User: The binder I'm looking at covers a patch of strands and neighbouring loop residues on acyl-coenzyme A thioesterase THEM4 from Aeromonas. It is a 71-residue minibinder.

Target sequence: MISHARCMVCGIHNPDSLGIRFYQGEEGATEGLFIADERHQGYSDILHGGMTSTLLDAVMTHALLQRGIRGLTAELTVRFIAPIDIGSKVALSARIVDQRRGIYRLNAVASVGGIIVAKASAKFIKPKANDSAVAP

Starting binder: NNTRRITVIFQTLAGSRVRAVLTSWIQDGRRYYSARYRRPKDGREVTVLLPKAESFFLAAFALMNVADAEE

Modelled complex:
């Protein structure tokens, strides 16, 4: 069984988790909020690009989890459009854009003040059928 | 009148699933936000004002904090 309970982004059983929460909005969107913190910077006062990639993957993973779908990231492509300053409220949004038999394609964006600062696309693959049900 | 509504679904930290209707309106030149939902604790339908919210996005996160505190 693949569990998400100890996820570094949202796992309630991971004491080092970022604790990021997501909600399902209208038209199939999954939304999240992250406050950029200096503990996650790369260059001084700028959020590490690896952290941005992690957040975009997480919002897409949650778009699937909220629909009862457990998918593993098979491909992740991130376009960094603008640096994200420490202290910024980073809005994350993801949608499923295609799905067929255990293969899911998703898009996500990260925005600050309504301006897109990064984009992602990904392919997720559902594990084989003998895996256990996904835990919350 | 500039009343708008969206529906949001989230899970509380205790694991309860909440479906809420968020409402936005303008009164005396200021935009307000409220949420209507069934409290997981007792199943009662309640409406709460979210006075610090400045968007539906932020209102949703404010509601999550309210729902968590109720449990």

How does it sit on that surface?

Model: Its first strand pairs with the target through a backbone hydrogen bond from binder I9 to target Q24. Its helix covers target R21, Y23, E31, G32, L33 and A91. All structures and binding outcomes here are computed, and none is supported by experiment.

User: What does the binder mutation A60M do?

Model: It is predicted to be strongly deleterious. Binder A60, in the helix, rests against target Y23, and with methionine no reliable complex emerges. There is probably too little room for a long side chain.

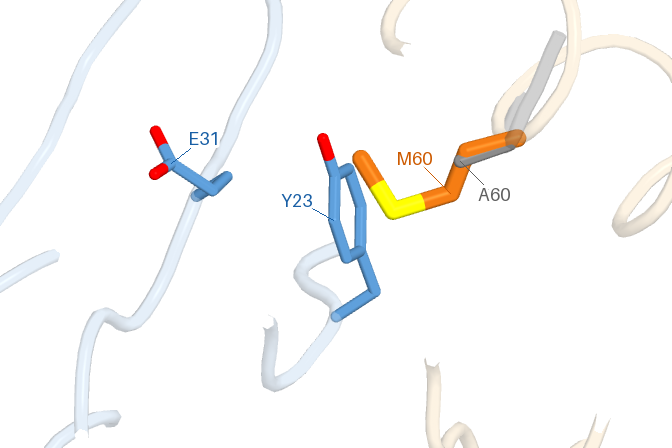
A60M overlaid on the earlier pose near target Y23 and E31, with the old side chain gray, the new one orange and target residues blue. Here and below, any dashes link polar atoms that lie close in one sampled model; the discussion ignores those that don't recur across predictions.

User: And D68E, further along the helix?

Model: Predicted binding is greatly reduced. Binder D68 forms a salt bridge with target R21, whereas the glutamate candidate cannot be placed with confidence. Since the charge is the same, side-chain length seems to matter.

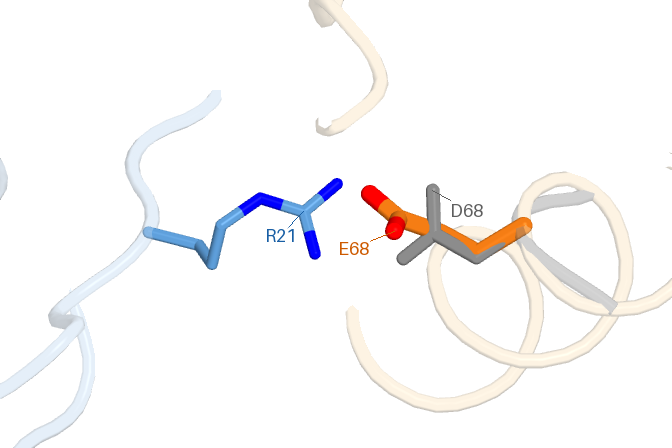
D68E overlaid on the earlier pose, with target R21.

User: What about I6R in the first strand?

Model: This candidate is expected to be a stronger binder and becomes the current lead. Both isoleucine and arginine only graze target E26, so the contacts show no clear cause, though a positive charge near that glutamate plausibly helps.

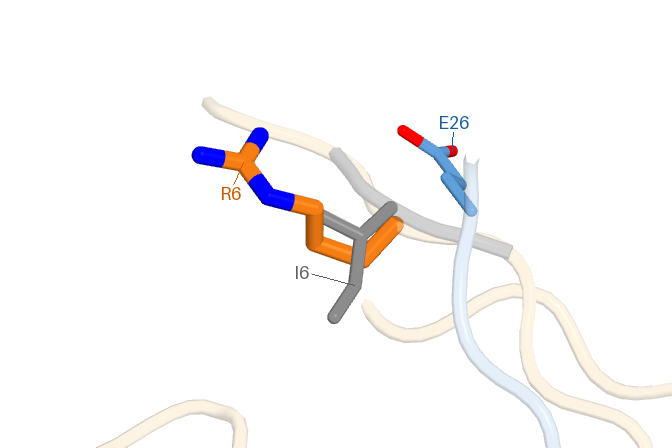
I6R beside target E26.

User: How does M64Y compare with that lead?

Model: A much weaker binder is expected. Binder M64 lies against target R21 and Y23 from the helix, and tyrosine leaves the binding mode uncertain. A rigid ring may not fit where flexible methionine does.

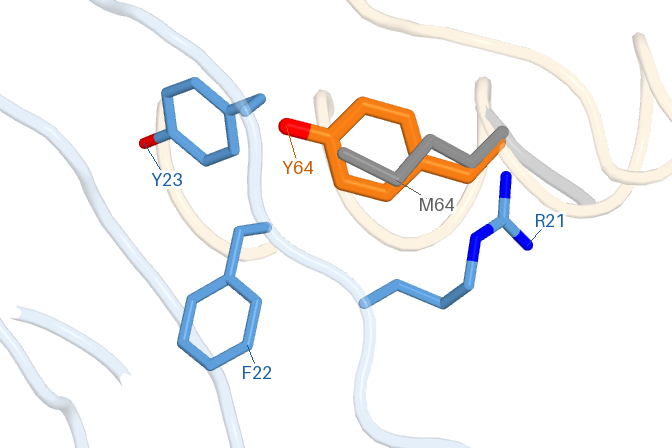
M64Y overlaid on the earlier pose, with target R21, F22 and Y23.

User: What happens with I9V?

Model: It is predicted to be neutral, so I9 stays. Valine gives up isoleucine's packing against target Q24 but keeps the backbone hydrogen bond, which is probably this strand position's main contribution.

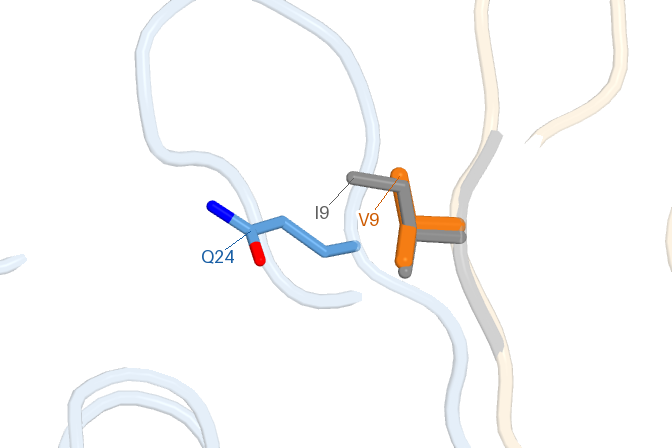
I9V beside target Q24.

User: And L13F, in the loop after that strand?

Model: Predicted binding is reduced. Binder L13 leans on target R21, while phenylalanine touches both R21 and target I12. The contacts don't explain the decline, but they show that touching more of the target need not help.

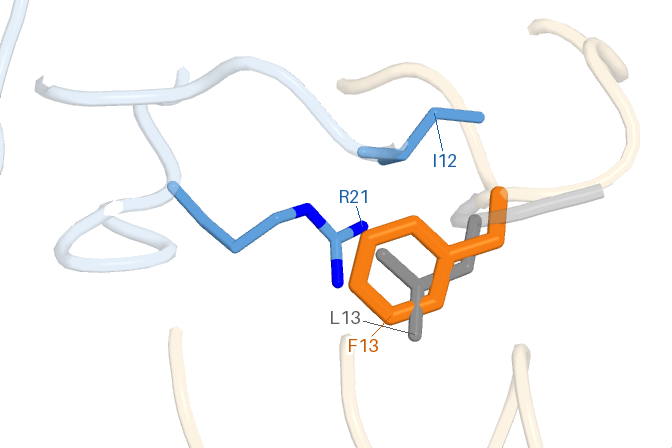
L13F with target I12 and R21.

User: How does M64V fare?

Model: The mutation is predicted to be highly deleterious. Methionine's contacts with target R21 and Y23 give way to an unreliable pose. Valine is short and branched, and its result, together with tyrosine's, suggests that this site needs both reach and flexibility.

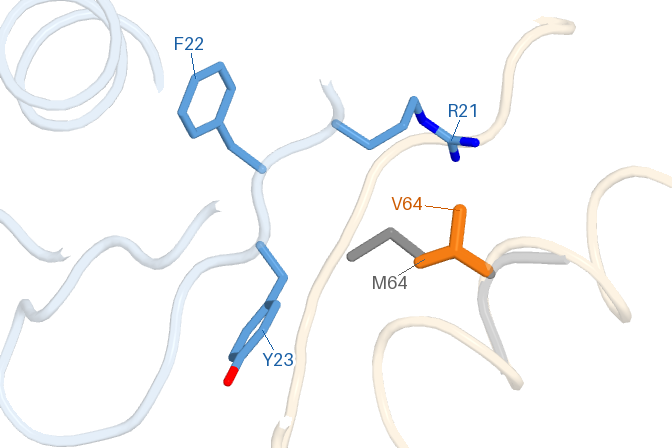
M64V overlaid on the earlier pose, with target R21, F22 and Y23.

User: What about F57I in the helix?

Model: It is expected to give a weaker binder. The ring of binder F57 spans target Y23, E31, G32, L33 and A91. Isoleucine stays hydrophobic but loses E31 and G32, so it may match this surface less closely.

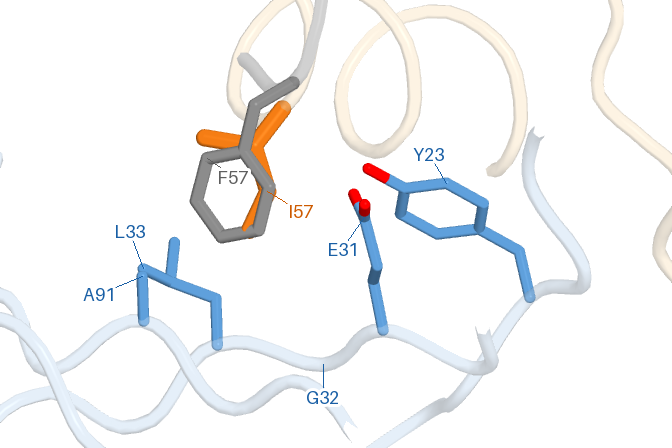
F57I with target Y23, E31, G32, L33 and A91.

User: Back on the first strand, what does V8L do?

Model: Predicted binding is sharply reduced. Leucine meets target Y23 just as valine does, but binder F57 loses touch with target Y23, G32 and L33. The extra bulk may disturb how the binder's strand and helix settle around the tyrosine.

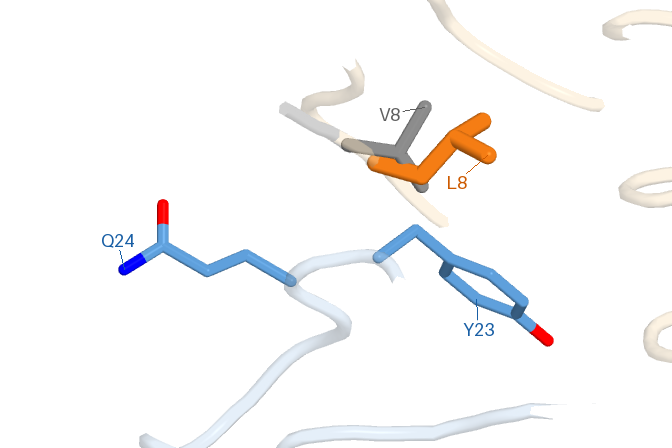
V8L with target Y23 and Q24.

User: And F57W?

Model: That is predicted to be strongly deleterious. Where phenylalanine covers the patch around target G32 and A91, tryptophan yields no dependable arrangement. Its larger ring system probably crowds the site.

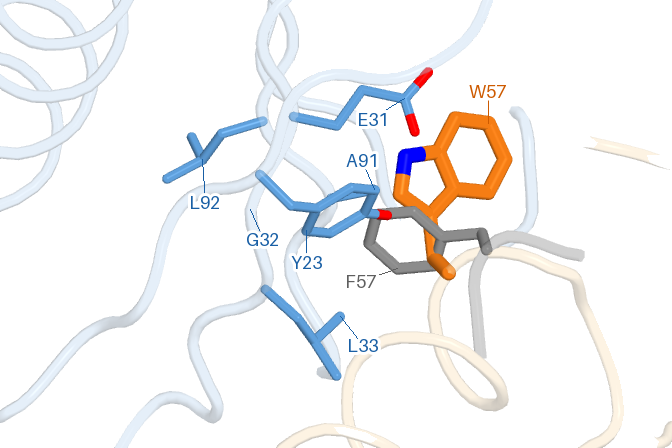
F57W with target Y23, E31, G32, L33, A91 and L92.

User: What about L58E next door?

Model: Predicted binding is improved, and the current lead now carries I6R and L58E. Leucine hardly reaches target L33, whereas glutamate lies against target K89 and forms a salt bridge, a likely source of the gain. Binder R6 also settles against target E26. Meanwhile binder F57 loses target Y23, G32 and L33, as it does with V8L, so that loss alone need not be costly.

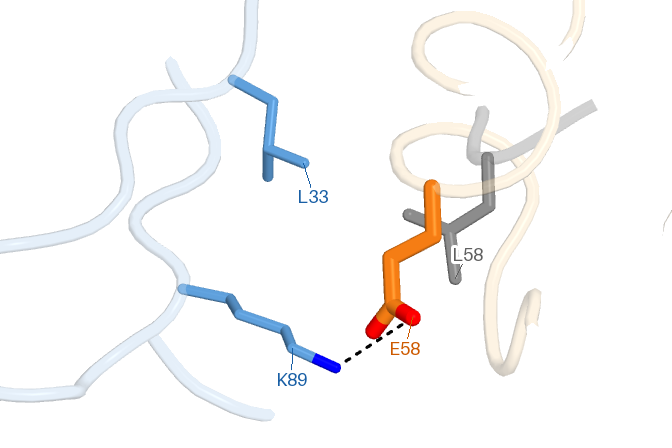
L58E with target L33 and K89.

User: How does F57P do on this background?

Model: Predicted binding is essentially unchanged, and F57 stays. Phenylalanine now touches only target E31 and A91, and proline keeps A91. Proline often disrupts helices but may be tolerated this near the helix's start, and the ring perhaps matters less once binder E58 is present.

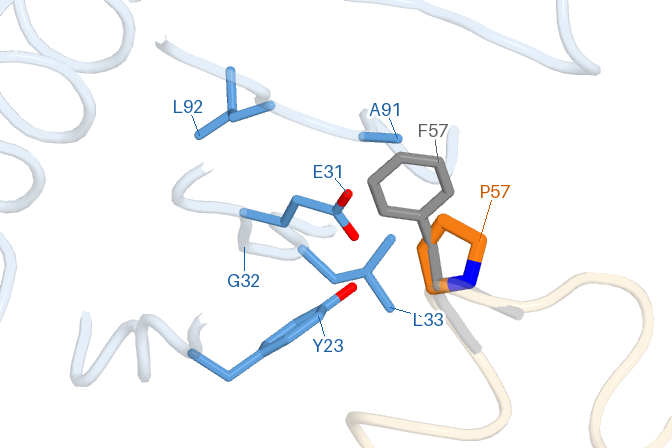
F57P with target Y23, E31, G32, L33, A91 and L92.

User: And I9H?

Model: The mutation is predicted to be neutral and is not carried forward. Like valine, histidine loses the packing against target Q24 while preserving the backbone bond. That fits strand pairing, which uses main-chain atoms.

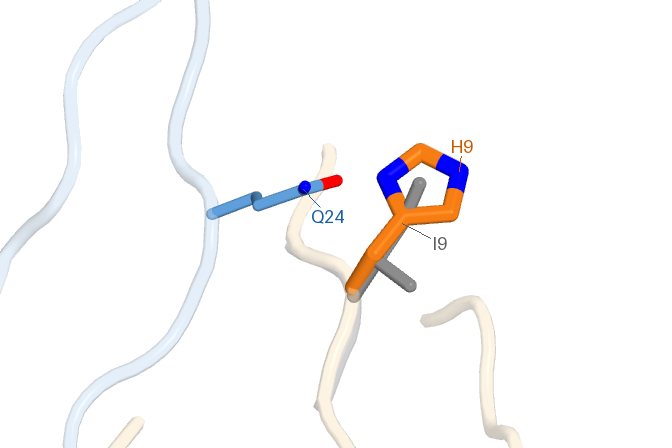
I9H beside target Q24.

User: What does D68W do?

Model: This candidate is expected to be a far weaker binder. Tryptophan replaces the salt bridge to target R21 with a glancing contact. Binder Q11 also loses its backbone hydrogen bond to R21, and binder L13 its packing there, suggesting that aspartate holds the arginine in place for them.

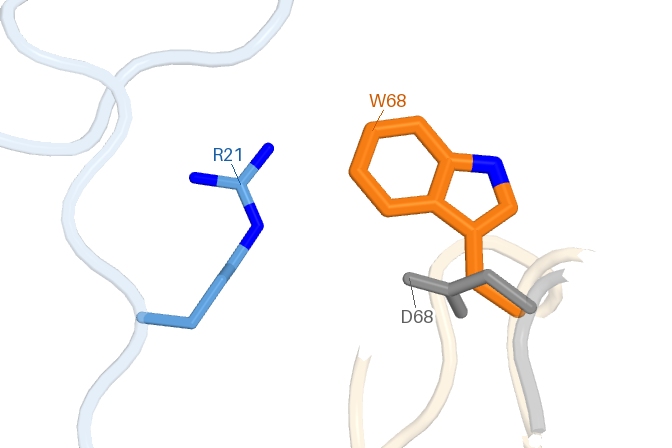
D68W beside target R21.

User: How about R6F?

Model: Predicted binding is greatly reduced. Binder R6 rests against target E26, and phenylalanine touches E26 and target G25. The ring adds contact but removes the charge. Since arginine also outranks isoleucine here, charge complementarity probably matters more than hydrophobic surface.

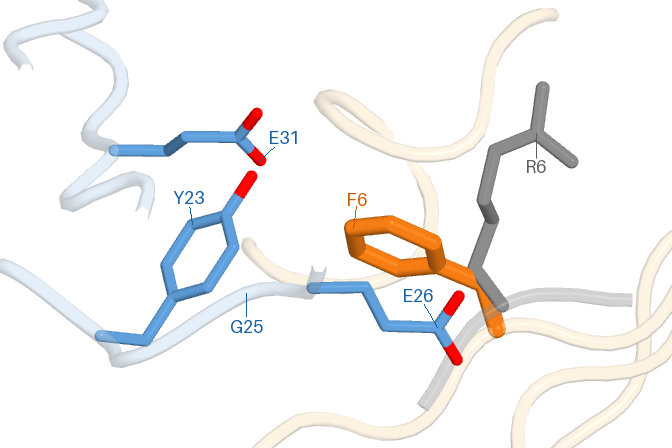
R6F with target Y23, G25, E26 and E31.

User: And F61V in the helix?

Model: It is predicted to be beneficial and joins I6R and L58E in the current lead. By this stage binder F61 contacts only target L33, and valine does the same, while binder loop residue E54 gains a salt bridge to target K89. The smaller side chain may let the helix seat more favorably.

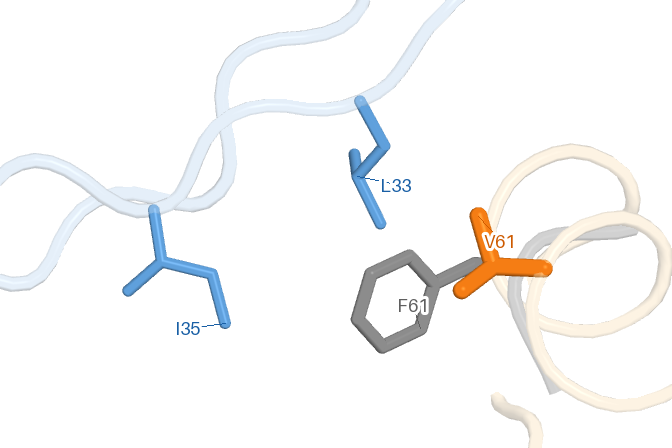
F61V with target L33 and I35.

User: What happens with N65W?

Model: A weaker binder is expected. Binder N65, in the helix, just brushes target R21, and tryptophan finds no lasting contact. The current lead's salt bridge from binder R6 to target E26 also disappears, so the bulk may shift the binder while adding nothing locally.

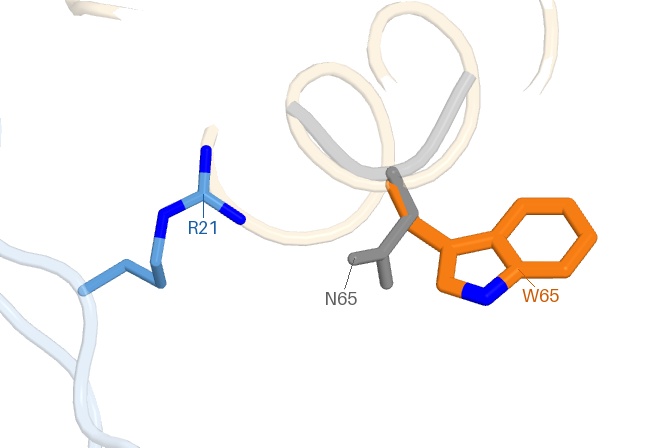
N65W near target R21.

User: What about D68N?

Model: It is predicted to be highly deleterious. Asparagine is about the size of aspartate but uncharged, and the salt bridge to target R21 goes with no stable contact replacing it. Taken with D68E and D68W, this suggests a need for both negative charge and short length.

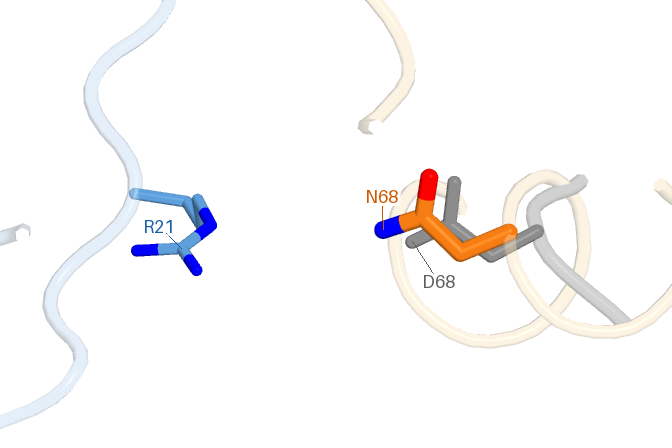
D68N near target R21.

User: And F10E in the first strand?

Model: Predicted binding is severely reduced. Binder F10 only skims target R21 and Y23 in the current lead, yet the glutamate candidate has no trustworthy pose. Such light contacts explain little. The ring may support the binder's own packing, or a charge may be costly to bury here.

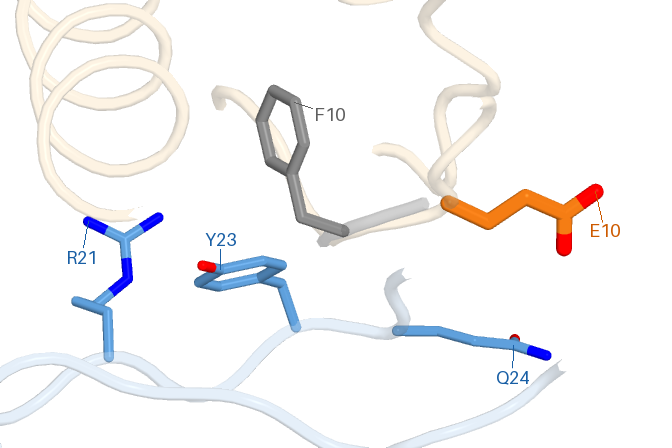
F10E overlaid on the earlier pose, with target R21, Y23 and Q24.

User: Which candidate ranks highest overall?

Model: The one combining I6R, L58E and F61V. It is expected to be a much stronger binder than the start, and its interface is modelled with confidence.

Its sequence is: NNTRRRTVIFQTLAGSRVRAVLTSWIQDGRRYYSARYRRPKDGREVTVLLPKAESFFEAAVALMNVADAEE

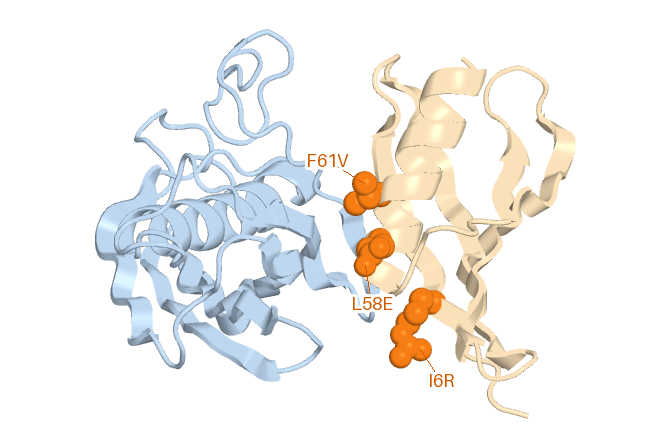
The whole final complex, with the target pale blue, the binder pale orange and the side chains changed by I6R, L58E and F61V as orange spheres.

User: So what does this target want from a binder?

Model: The predictions favor a close fit around target Y23 and R21. On the binder, that means compact V8 and A60, flexible M64 and the short, acidic D68, with L13 and a backbone hydrogen bond from Q11 also engaging R21. Binder position 9 pairs with target Q24 through the backbone and accepts isoleucine, valine or histidine.

Around that core, they favor complementary charges, with binder R6 facing target E26 and binder E54 and E58 facing target K89. Valine is preferred to phenylalanine at binder position 61, against target L33. Phenylalanine suits binder position 57, though proline does about as well once E58 is present.

They argue against added bulk at binder positions 8, 13, 57, 60 and 65, swapping M64 for a ring or a short branched side chain, putting glutamate in place of F10 or removing the charge of R6. At binder D68, even the conservative changes to glutamate and asparagine are predicted to be strongly deleterious.